# Side-chain replacements in a minibinder against a GNAT family acetyltransferase

The target is a GNAT family acetyltransferase from Eubacteriales.

Target sequence: MIDLSGIVGIPLLKKSRFTGSDNHMCFMLEKRSEEEVTRLAAVVWPGSYCYDATPEEKKTTELFEFSEDGLKQAVVWMNEQSKLEINQKIC

Starting minibinder sequence: SFMIVLRLIEELKKNGVEVEIVGEGEMVELRAKNATKESVRRIEETAHELGLQAYVLEFEEEDPYIERFRVFIRIKDGPYLAYIDLEVPNN

The predicted pose of the binder on its target:
Amino acid sequence: MIDLSGIVGIPLLKKSRFTGSDNHMCFMLEKRSEEEVTRLAAVVWPGSYCYDATPEEKKTTELFEFSEDGLKQAVVWMNEQSKLEINQKIC
Amino acid sequence: SFMIVLRLIEELKKNGVEVEIVGEGEMVELRAKNATKESVRRIEETAHELGLQAYVLEFEEEDPYIERFRVFIRIKDGPYLAYIDLEVPNN
């Protein structure tokens, strides 16, 4: 189960991209800004390859508020995504 | 716990990644020597070989000639043991 408590918060995500894996699912968290709106993107994929090498069609993206609450929601969402059959397949 | 970190350091050296202990807070603080982009991947692979999880922060740097990473090392579904800081020349 993904747990980022105490190591990654919004201050770090303002200037960094976070990646990892859990149970054959890879994930990435990054800030995304458009005009006046900044969001937190959570991206997951079933995976052997890093984010940059993974085809876009294998990626699932969800946007959250760029806030501590949004980050908590993103982690919950990613942990639910890790239970999906596609993300539990043997690599 | 600290024994696992010492095992990690030993295995990293075997895999071509030299690290030094630079501190001991809530987790062991490590720094990679002469890091390359390959060093991050080798850390991830070595952690996986030991049954650990590795999460990667990639920092947005103002200096275009250096990339900075922090790799967190975690017992699967357990506590964080260490992090490794890397500075990689971008030449």

All structures and binding outcomes here are computed predictions, not assay results.

## Met27 to Val, Tyr55 to His, Leu57 to Asp and Glu60 to Ala

Together, these replacements make the starting design far less likely to bind, by the model. No reliable complex emerges. Originally, binder Tyr55 lies against target Leu4, Phe18, Gly20 and Phe27, and binder Leu57 against Phe18. Polar histidine and charged aspartate probably suit this hydrophobic patch poorly, although the trial isolates neither.

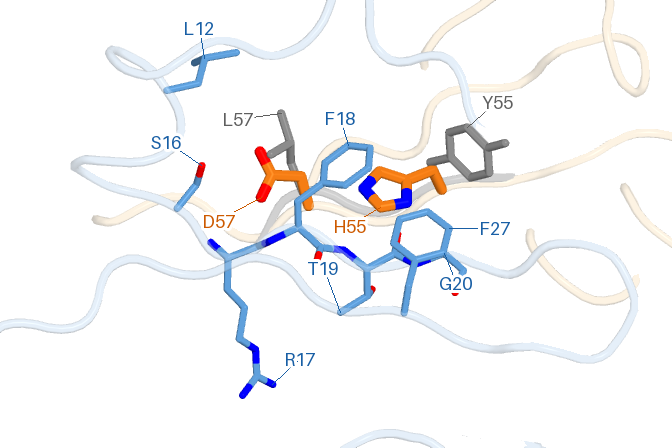
Tyr55 to His and Leu57 to Asp, overlaid on the earlier pose near target Phe18 and Phe27, with old side chains gray, new ones orange and target residues blue. In every panel, a dashed line is a polar contact in that particular model; the discussion ignores those that don't recur across predictions.

## Arg68 to Pro

With Arg68 to Pro, the design ranks higher and becomes the running best. Neither side chain, on the binder's fourth strand, keeps contact with the target. Proline restricts the backbone and might favor a useful local shape, but the contacts offer no explanation.

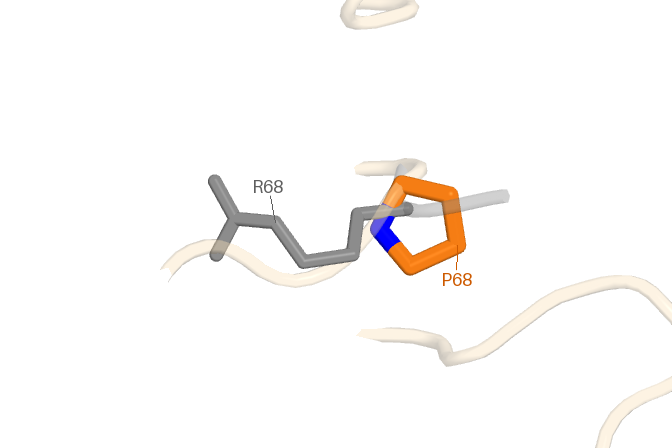
Arg68 to Pro, with no target residue close enough to draw.

## Leu57 to Met and Phe59 to Tyr

The modelled interface deteriorates sharply with these two third-strand replacements. Binder Met57 keeps leucine's contact with target Phe18 and exchanges Ser16 for Leu12. Binder Phe59 rests on target Leu12, Lys15 and Ser16, whereas tyrosine only grazes the last two. Its hydroxyl may fit badly, or methionine may crowd it.

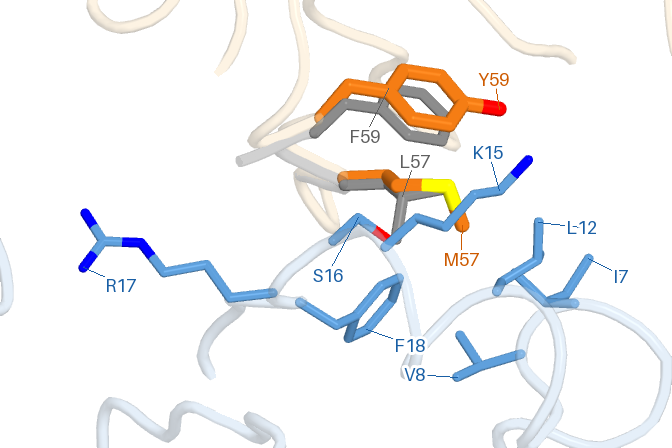
Leu57 to Met and Phe59 to Tyr beside target Leu12, Lys15, Ser16 and Phe18.

## Gln53 to Glu, Ile66 to Arg, Arg74 to Ser and Asp77 to Asn

This set is expected to reduce affinity greatly, and the model cannot place the binder with confidence. In the running best, binder Arg74 and Asp77 hydrogen-bond to the backbone of target Met1, which short serine may be unable to reach. Binder Glu53 would also bring negative charge near target Asp22. Either could contribute.

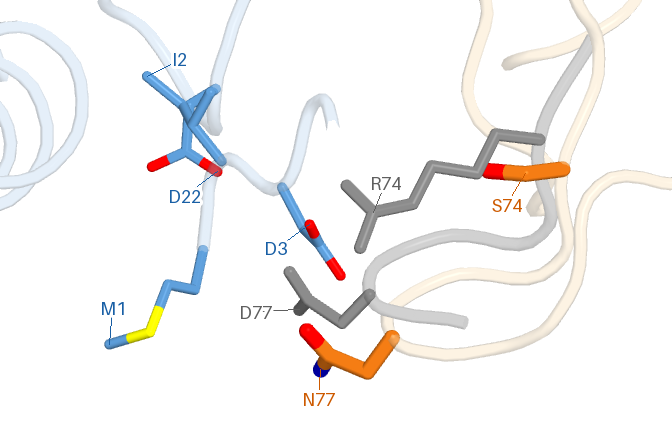
Asp77 to Asn and Arg74 to Ser near target Met1, Asp3 and Asp22.

## Phe59 to His, Glu60 to Lys, Glu61 to Asp and Arg74 to Ala

The variant carrying all four ranks far lower. Binder His59 loses target Leu12, and binder Ala74 loses the hydrogen bond to target Met1. Binder Lys60 keeps the backbone bond to target Lys15 but trades one like-charged neighbor, target Glu30, for another, Arg17. Binder Asp61 merely brushes target Lys15, probably too little to compensate.

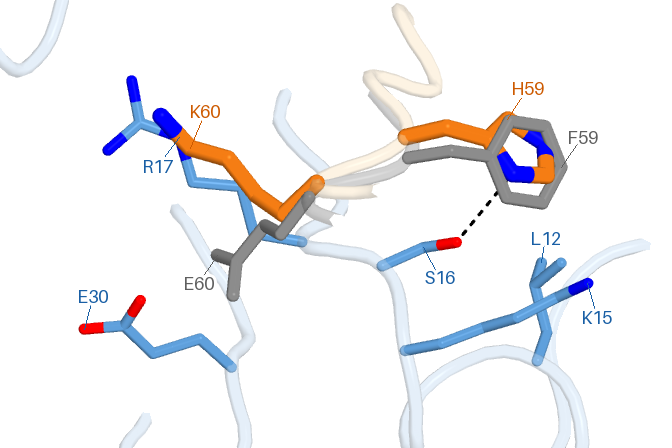
Glu60 to Lys and Phe59 to His near target Leu12, Lys15, Arg17 and Glu30.

## Glu18 to Asp

Glu18 to Asp is expected to give a weaker binder. The replacement shortens a binder loop side chain while keeping its charge. Neither form engages the target, so the contacts leave the decline unexplained.

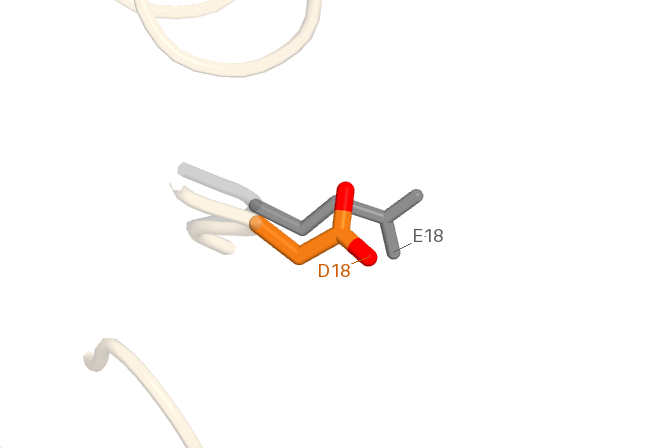
Glu18 to Asp, with no target residue within drawing range.

## Asn34 to Arg

Asn34 to Arg makes the design less likely to bind, by the model. This binder loop gains a long, positive side chain but has no lasting target contact before or after, so any effect is presumably indirect.

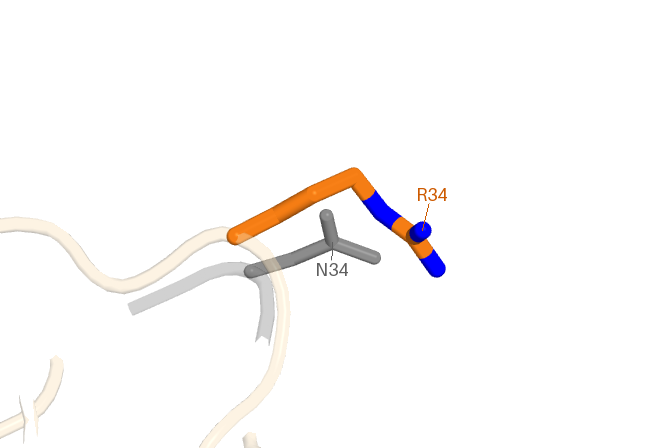
Asn34 to Arg, with no target residue near enough to show.

## Phe72 to Leu and Arg74 to Tyr

This fourth-strand pair is expected to reduce affinity severely, leaving no dependable pose. Binder Phe72 covers target Ile7 and Phe18, and leucine offers less surface for that role. Tyrosine may also fail to reproduce binder Arg74's hydrogen bond to target Met1. The two effects cannot be separated.

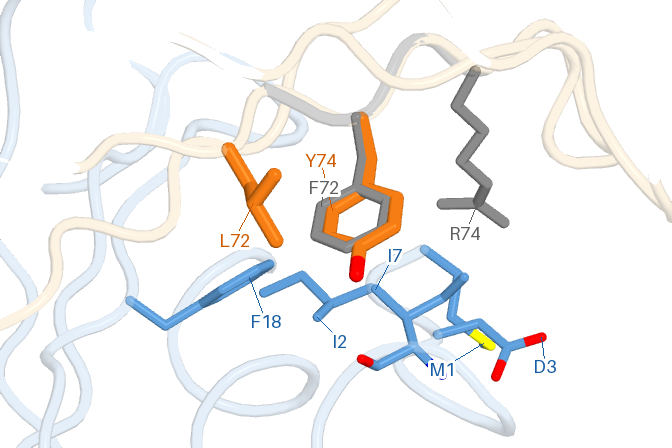
Arg74 to Tyr and Phe72 to Leu, overlaid on the earlier pose near target Met1, Ile7 and Phe18.

## Met27 to Lys and Tyr55 to Phe

With both replacements, the modelled interface deteriorates markedly. Binder Phe55 retains target Phe18 but loses Leu4, Gly20 and Phe27, and binder Lys27 gives up methionine's light touch on target Ile7. Binder Asp77 no longer lies near target Asp22, yet that relief is apparently insufficient. The tyrosine hydroxyl may help position the ring, though lysine could also be responsible.

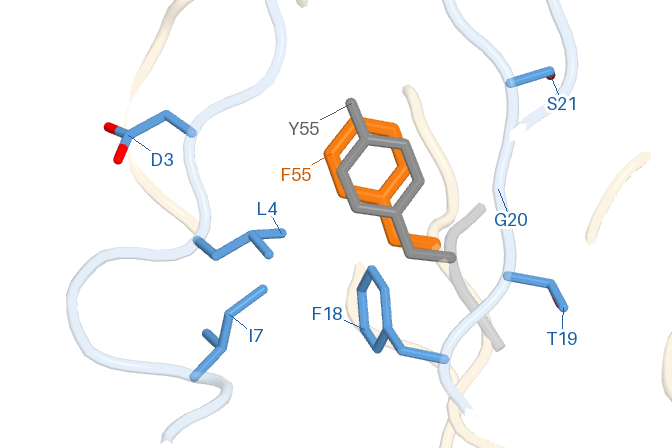
Tyr55 to Phe beside target Leu4, Ile7, Phe18 and Gly20.

## Phe2 to Arg, Leu57 to Ala, Glu60 to Leu and Leu81 to Ile

Together, these replacements are expected to enhance affinity, and all four enter the running best. Binder Ala57 touches target Leu12 and Phe18, where leucine touched Ser16 and Phe18. Binder Leu60 preserves the backbone bond to target Lys15, lies against Lys15 and Ser16, and removes a negative charge near target Glu30. Binder positions 2 and 81 stay clear of the target. Better fit and less repulsion are plausible, but this trial credits no single replacement.

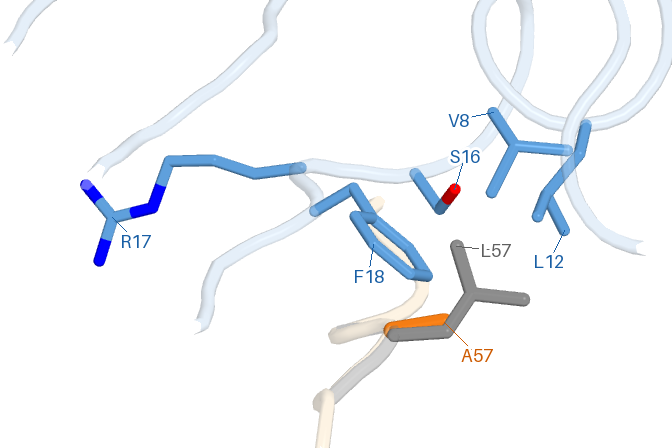
Leu57 to Ala beside target Leu12, Ser16 and Phe18.

## Phe59 to Leu and Asp77 to Glu

This pair is expected to yield a weaker binder. Binder Leu59 keeps only target Lys15, losing Leu12 and Ser16, and binder Met27 leaves target Ile7. Binder Glu77 keeps its bond to target Met1 and adds packing there, but remains near Asp22. Binder Leu60 gains target Arg17, and binder Asp63 forms a salt bridge with target Lys15. The lost hydrophobic packing seems to outweigh these gains.

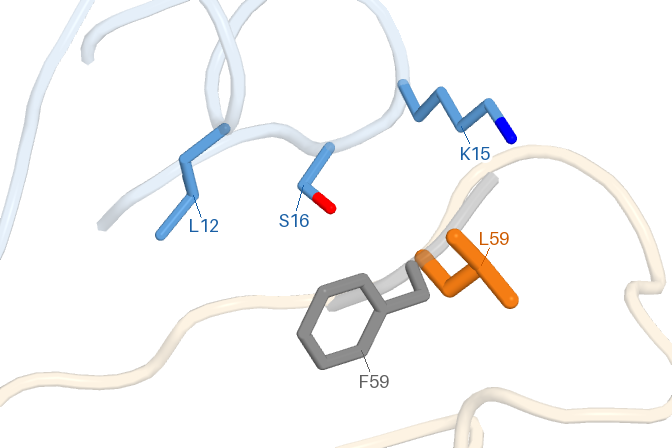
Phe59 to Leu beside target Leu12, Lys15 and Ser16.

## Ala57 to Leu

Ala57 to Leu, a reversion, ranks lower. Leucine adds target Ser16 to alanine's contacts with Leu12 and Phe18, and binder Leu60 reaches target Arg17. However, binder Phe59 loses target Leu12, and binder Met27 loses target Ile7. This lone replacement suggests that a small residue at 57 lets its neighbors settle against the target.

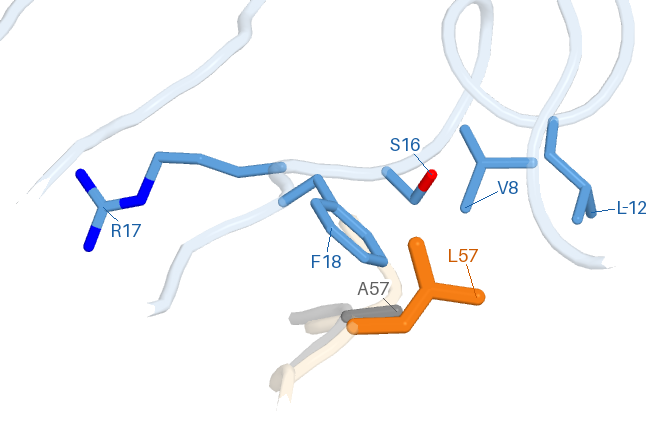
Ala57 to Leu beside target Leu12, Ser16 and Phe18.

## Glu58 to Lys, Phe59 to Met, Arg74 to Val and Asp77 to Gln

The combined variant is much less likely to bind, by the model, and its pose shifts. Binder Lys58 keeps the backbone bond to target Arg17 but forfeits the salt bridge, and binder Met59 retains only target Leu12. Both hydrogen bonds to target Met1 disappear, although binder Val74 now meets target Ile7. These losses probably act together.

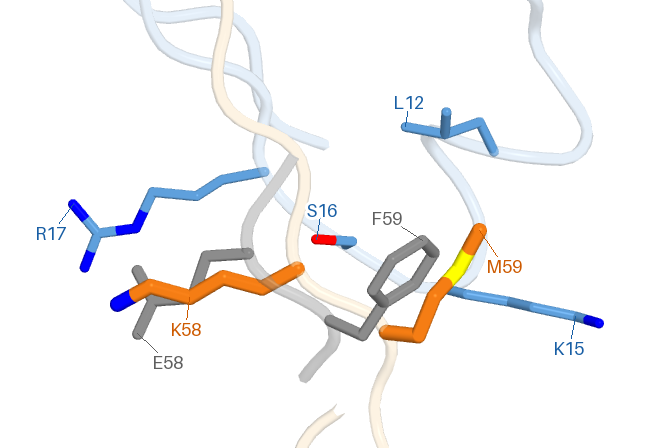
Glu58 to Lys and Phe59 to Met near target Leu12, Lys15, Ser16 and Arg17.

## Glu58 to Tyr

Glu58 to Tyr is expected to reduce affinity drastically, with no credible complex predicted. The binder's glutamate holds target Arg17 through both a backbone hydrogen bond and a salt bridge. Tyrosine could still offer the backbone bond, so the missing negative charge is a likely cause, consistent with the Lys58 variant.

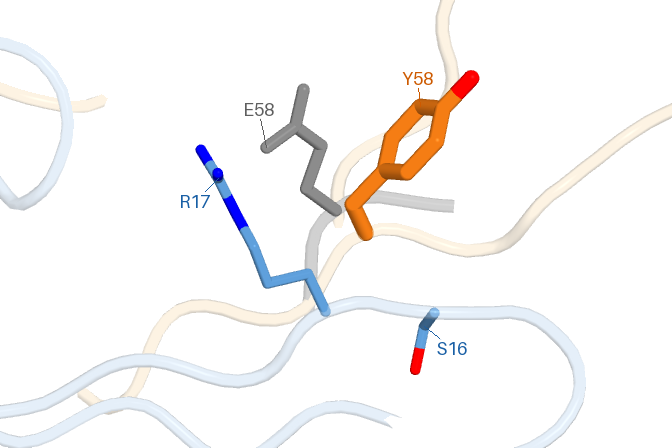
Glu58 to Tyr, overlaid on the earlier pose beside target Ser16 and Arg17.

## Glu29 to Ala and Thr36 to Lys

This pair is expected to make a stronger binder, and both replacements join the running best. Binder position 29, on the second strand, and position 36, in a loop, have no persistent target contact in either form. The binder becomes less negative, but the contacts do not explain the gain.

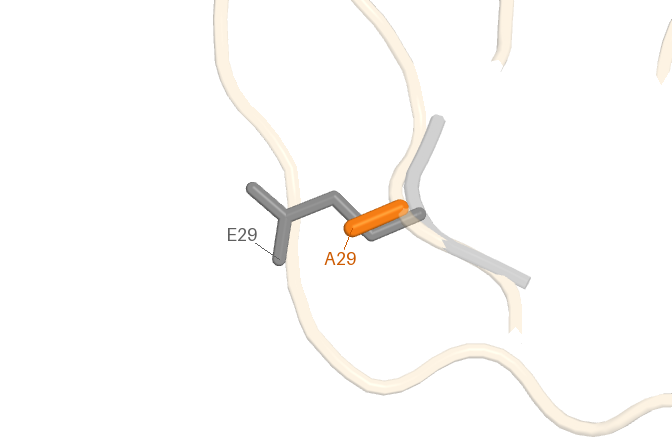
Glu29 to Ala, with no target residue close enough to draw.

## Val56 to Leu, Leu60 to Tyr, Lys76 to Gln and Asp77 to Tyr

With these four replacements the design ranks far lower, and its placement becomes uncertain. In the running best, binder Val56 and Leu60 make backbone bonds to target Thr19 and Lys15, and binder Asp77 bonds to target Met1. Bulkier side chains might disturb these bonds, but the cause is unresolved.

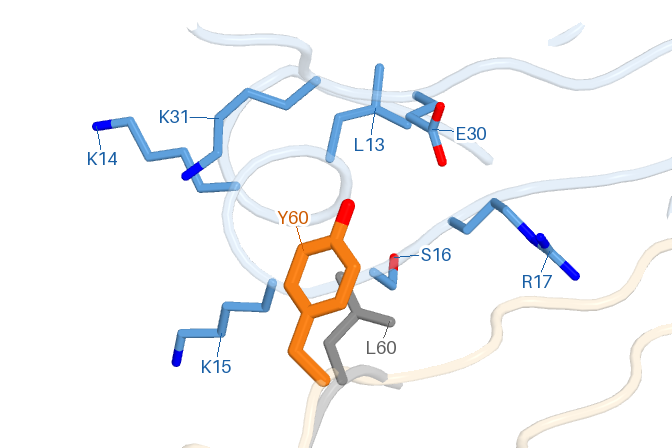
Leu60 to Tyr near target Lys15, Ser16, Arg17 and Glu30.

## Glu18 to Asp

Glu18 to Asp, repeated on the current running best, ranks about the same and is not retained. The binder loop again makes no steady target contact, and the earlier penalty evidently does not hold in every background.

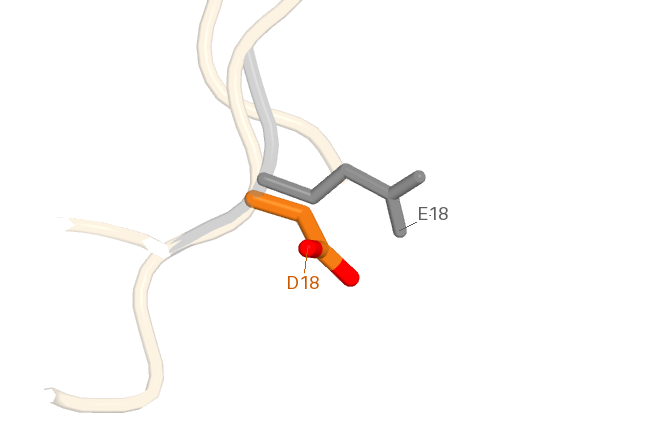
Glu18 to Asp, with no target residue near enough to show.

## Ala57 to Leu and Pro68 to Arg

The modelled interface deteriorates greatly with these two reversions. Binder Leu57 contacts target Phe18 where alanine contacted Leu12, and binder Phe59 loses target Leu12 and Lys15. Binder position 68 remains out of contact. The result agrees with the single trials favoring Ala57 and Pro68.

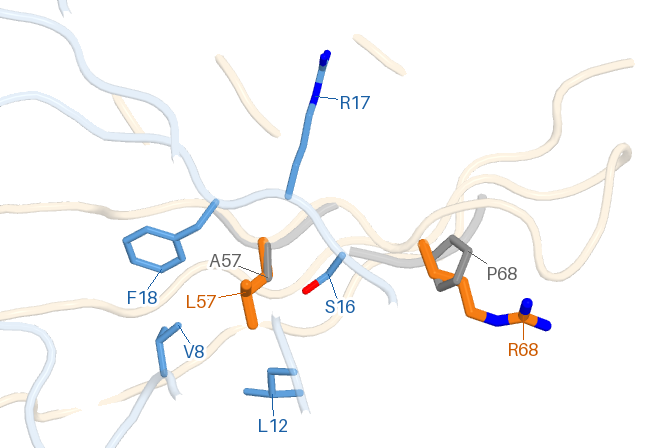
Ala57 to Leu and Pro68 to Arg, shown with target Leu12, Ser16 and Phe18.

## The final design

The overall best carries Phe2 to Arg, Glu29 to Ala, Thr36 to Lys, Leu57 to Ala, Glu60 to Leu, Arg68 to Pro and Leu81 to Ile. It ranks far higher than the start, and its interface is predicted with confidence.

Final sequence: SRMIVLRLIEELKKNGVEVEIVGEGEMVALRAKNAKKESVRRIEETAHELGLQAYVAEFLEEDPYIEPFRVFIRIKDGPYIAYIDLEVPNN

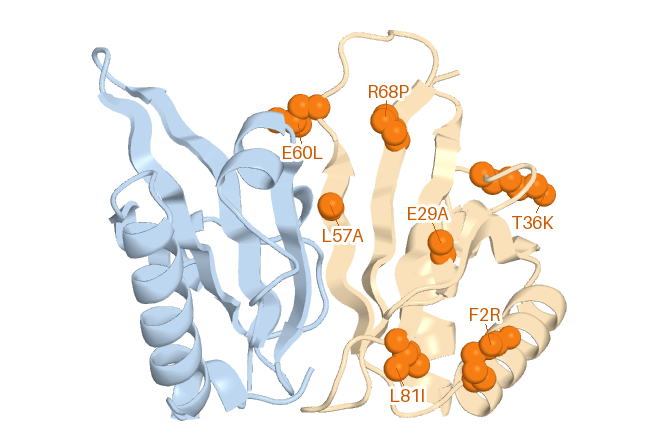
The final complex, with the target pale blue, the binder pale orange and side chains differing from the start as orange spheres.

## What the predictions favor

The predictions favor a binder strand paired with the target's, through backbone bonds from Val56, Glu58 and Leu60 to target Thr19, Arg17 and Lys15. Single replacements support an acidic side chain at binder 58 for target Arg17, a small one at 57 near target Leu12, and proline at 68, away from the interface.

The remaining preferences rest on combined replacements and are less certain. Binder Tyr55 and Phe72 supply aromatic packing around target Phe18, while binder Phe59 covers target Leu12, Lys15 and Ser16, and an uncharged leucine suits binder 60. Binder Arg74 and Asp77 hydrogen-bond to the backbone of target Met1. Binder Met27 and the unvaried Tyr80 meet target Ile7, with Tyr80 also bonding to the backbone of target Asp3.

The model disfavors losing the negative charge at binder 58 or restoring bulk at 57, and every variant that replaces Tyr55, Phe59, Phe72, Arg74 or Asp77 ranks lower.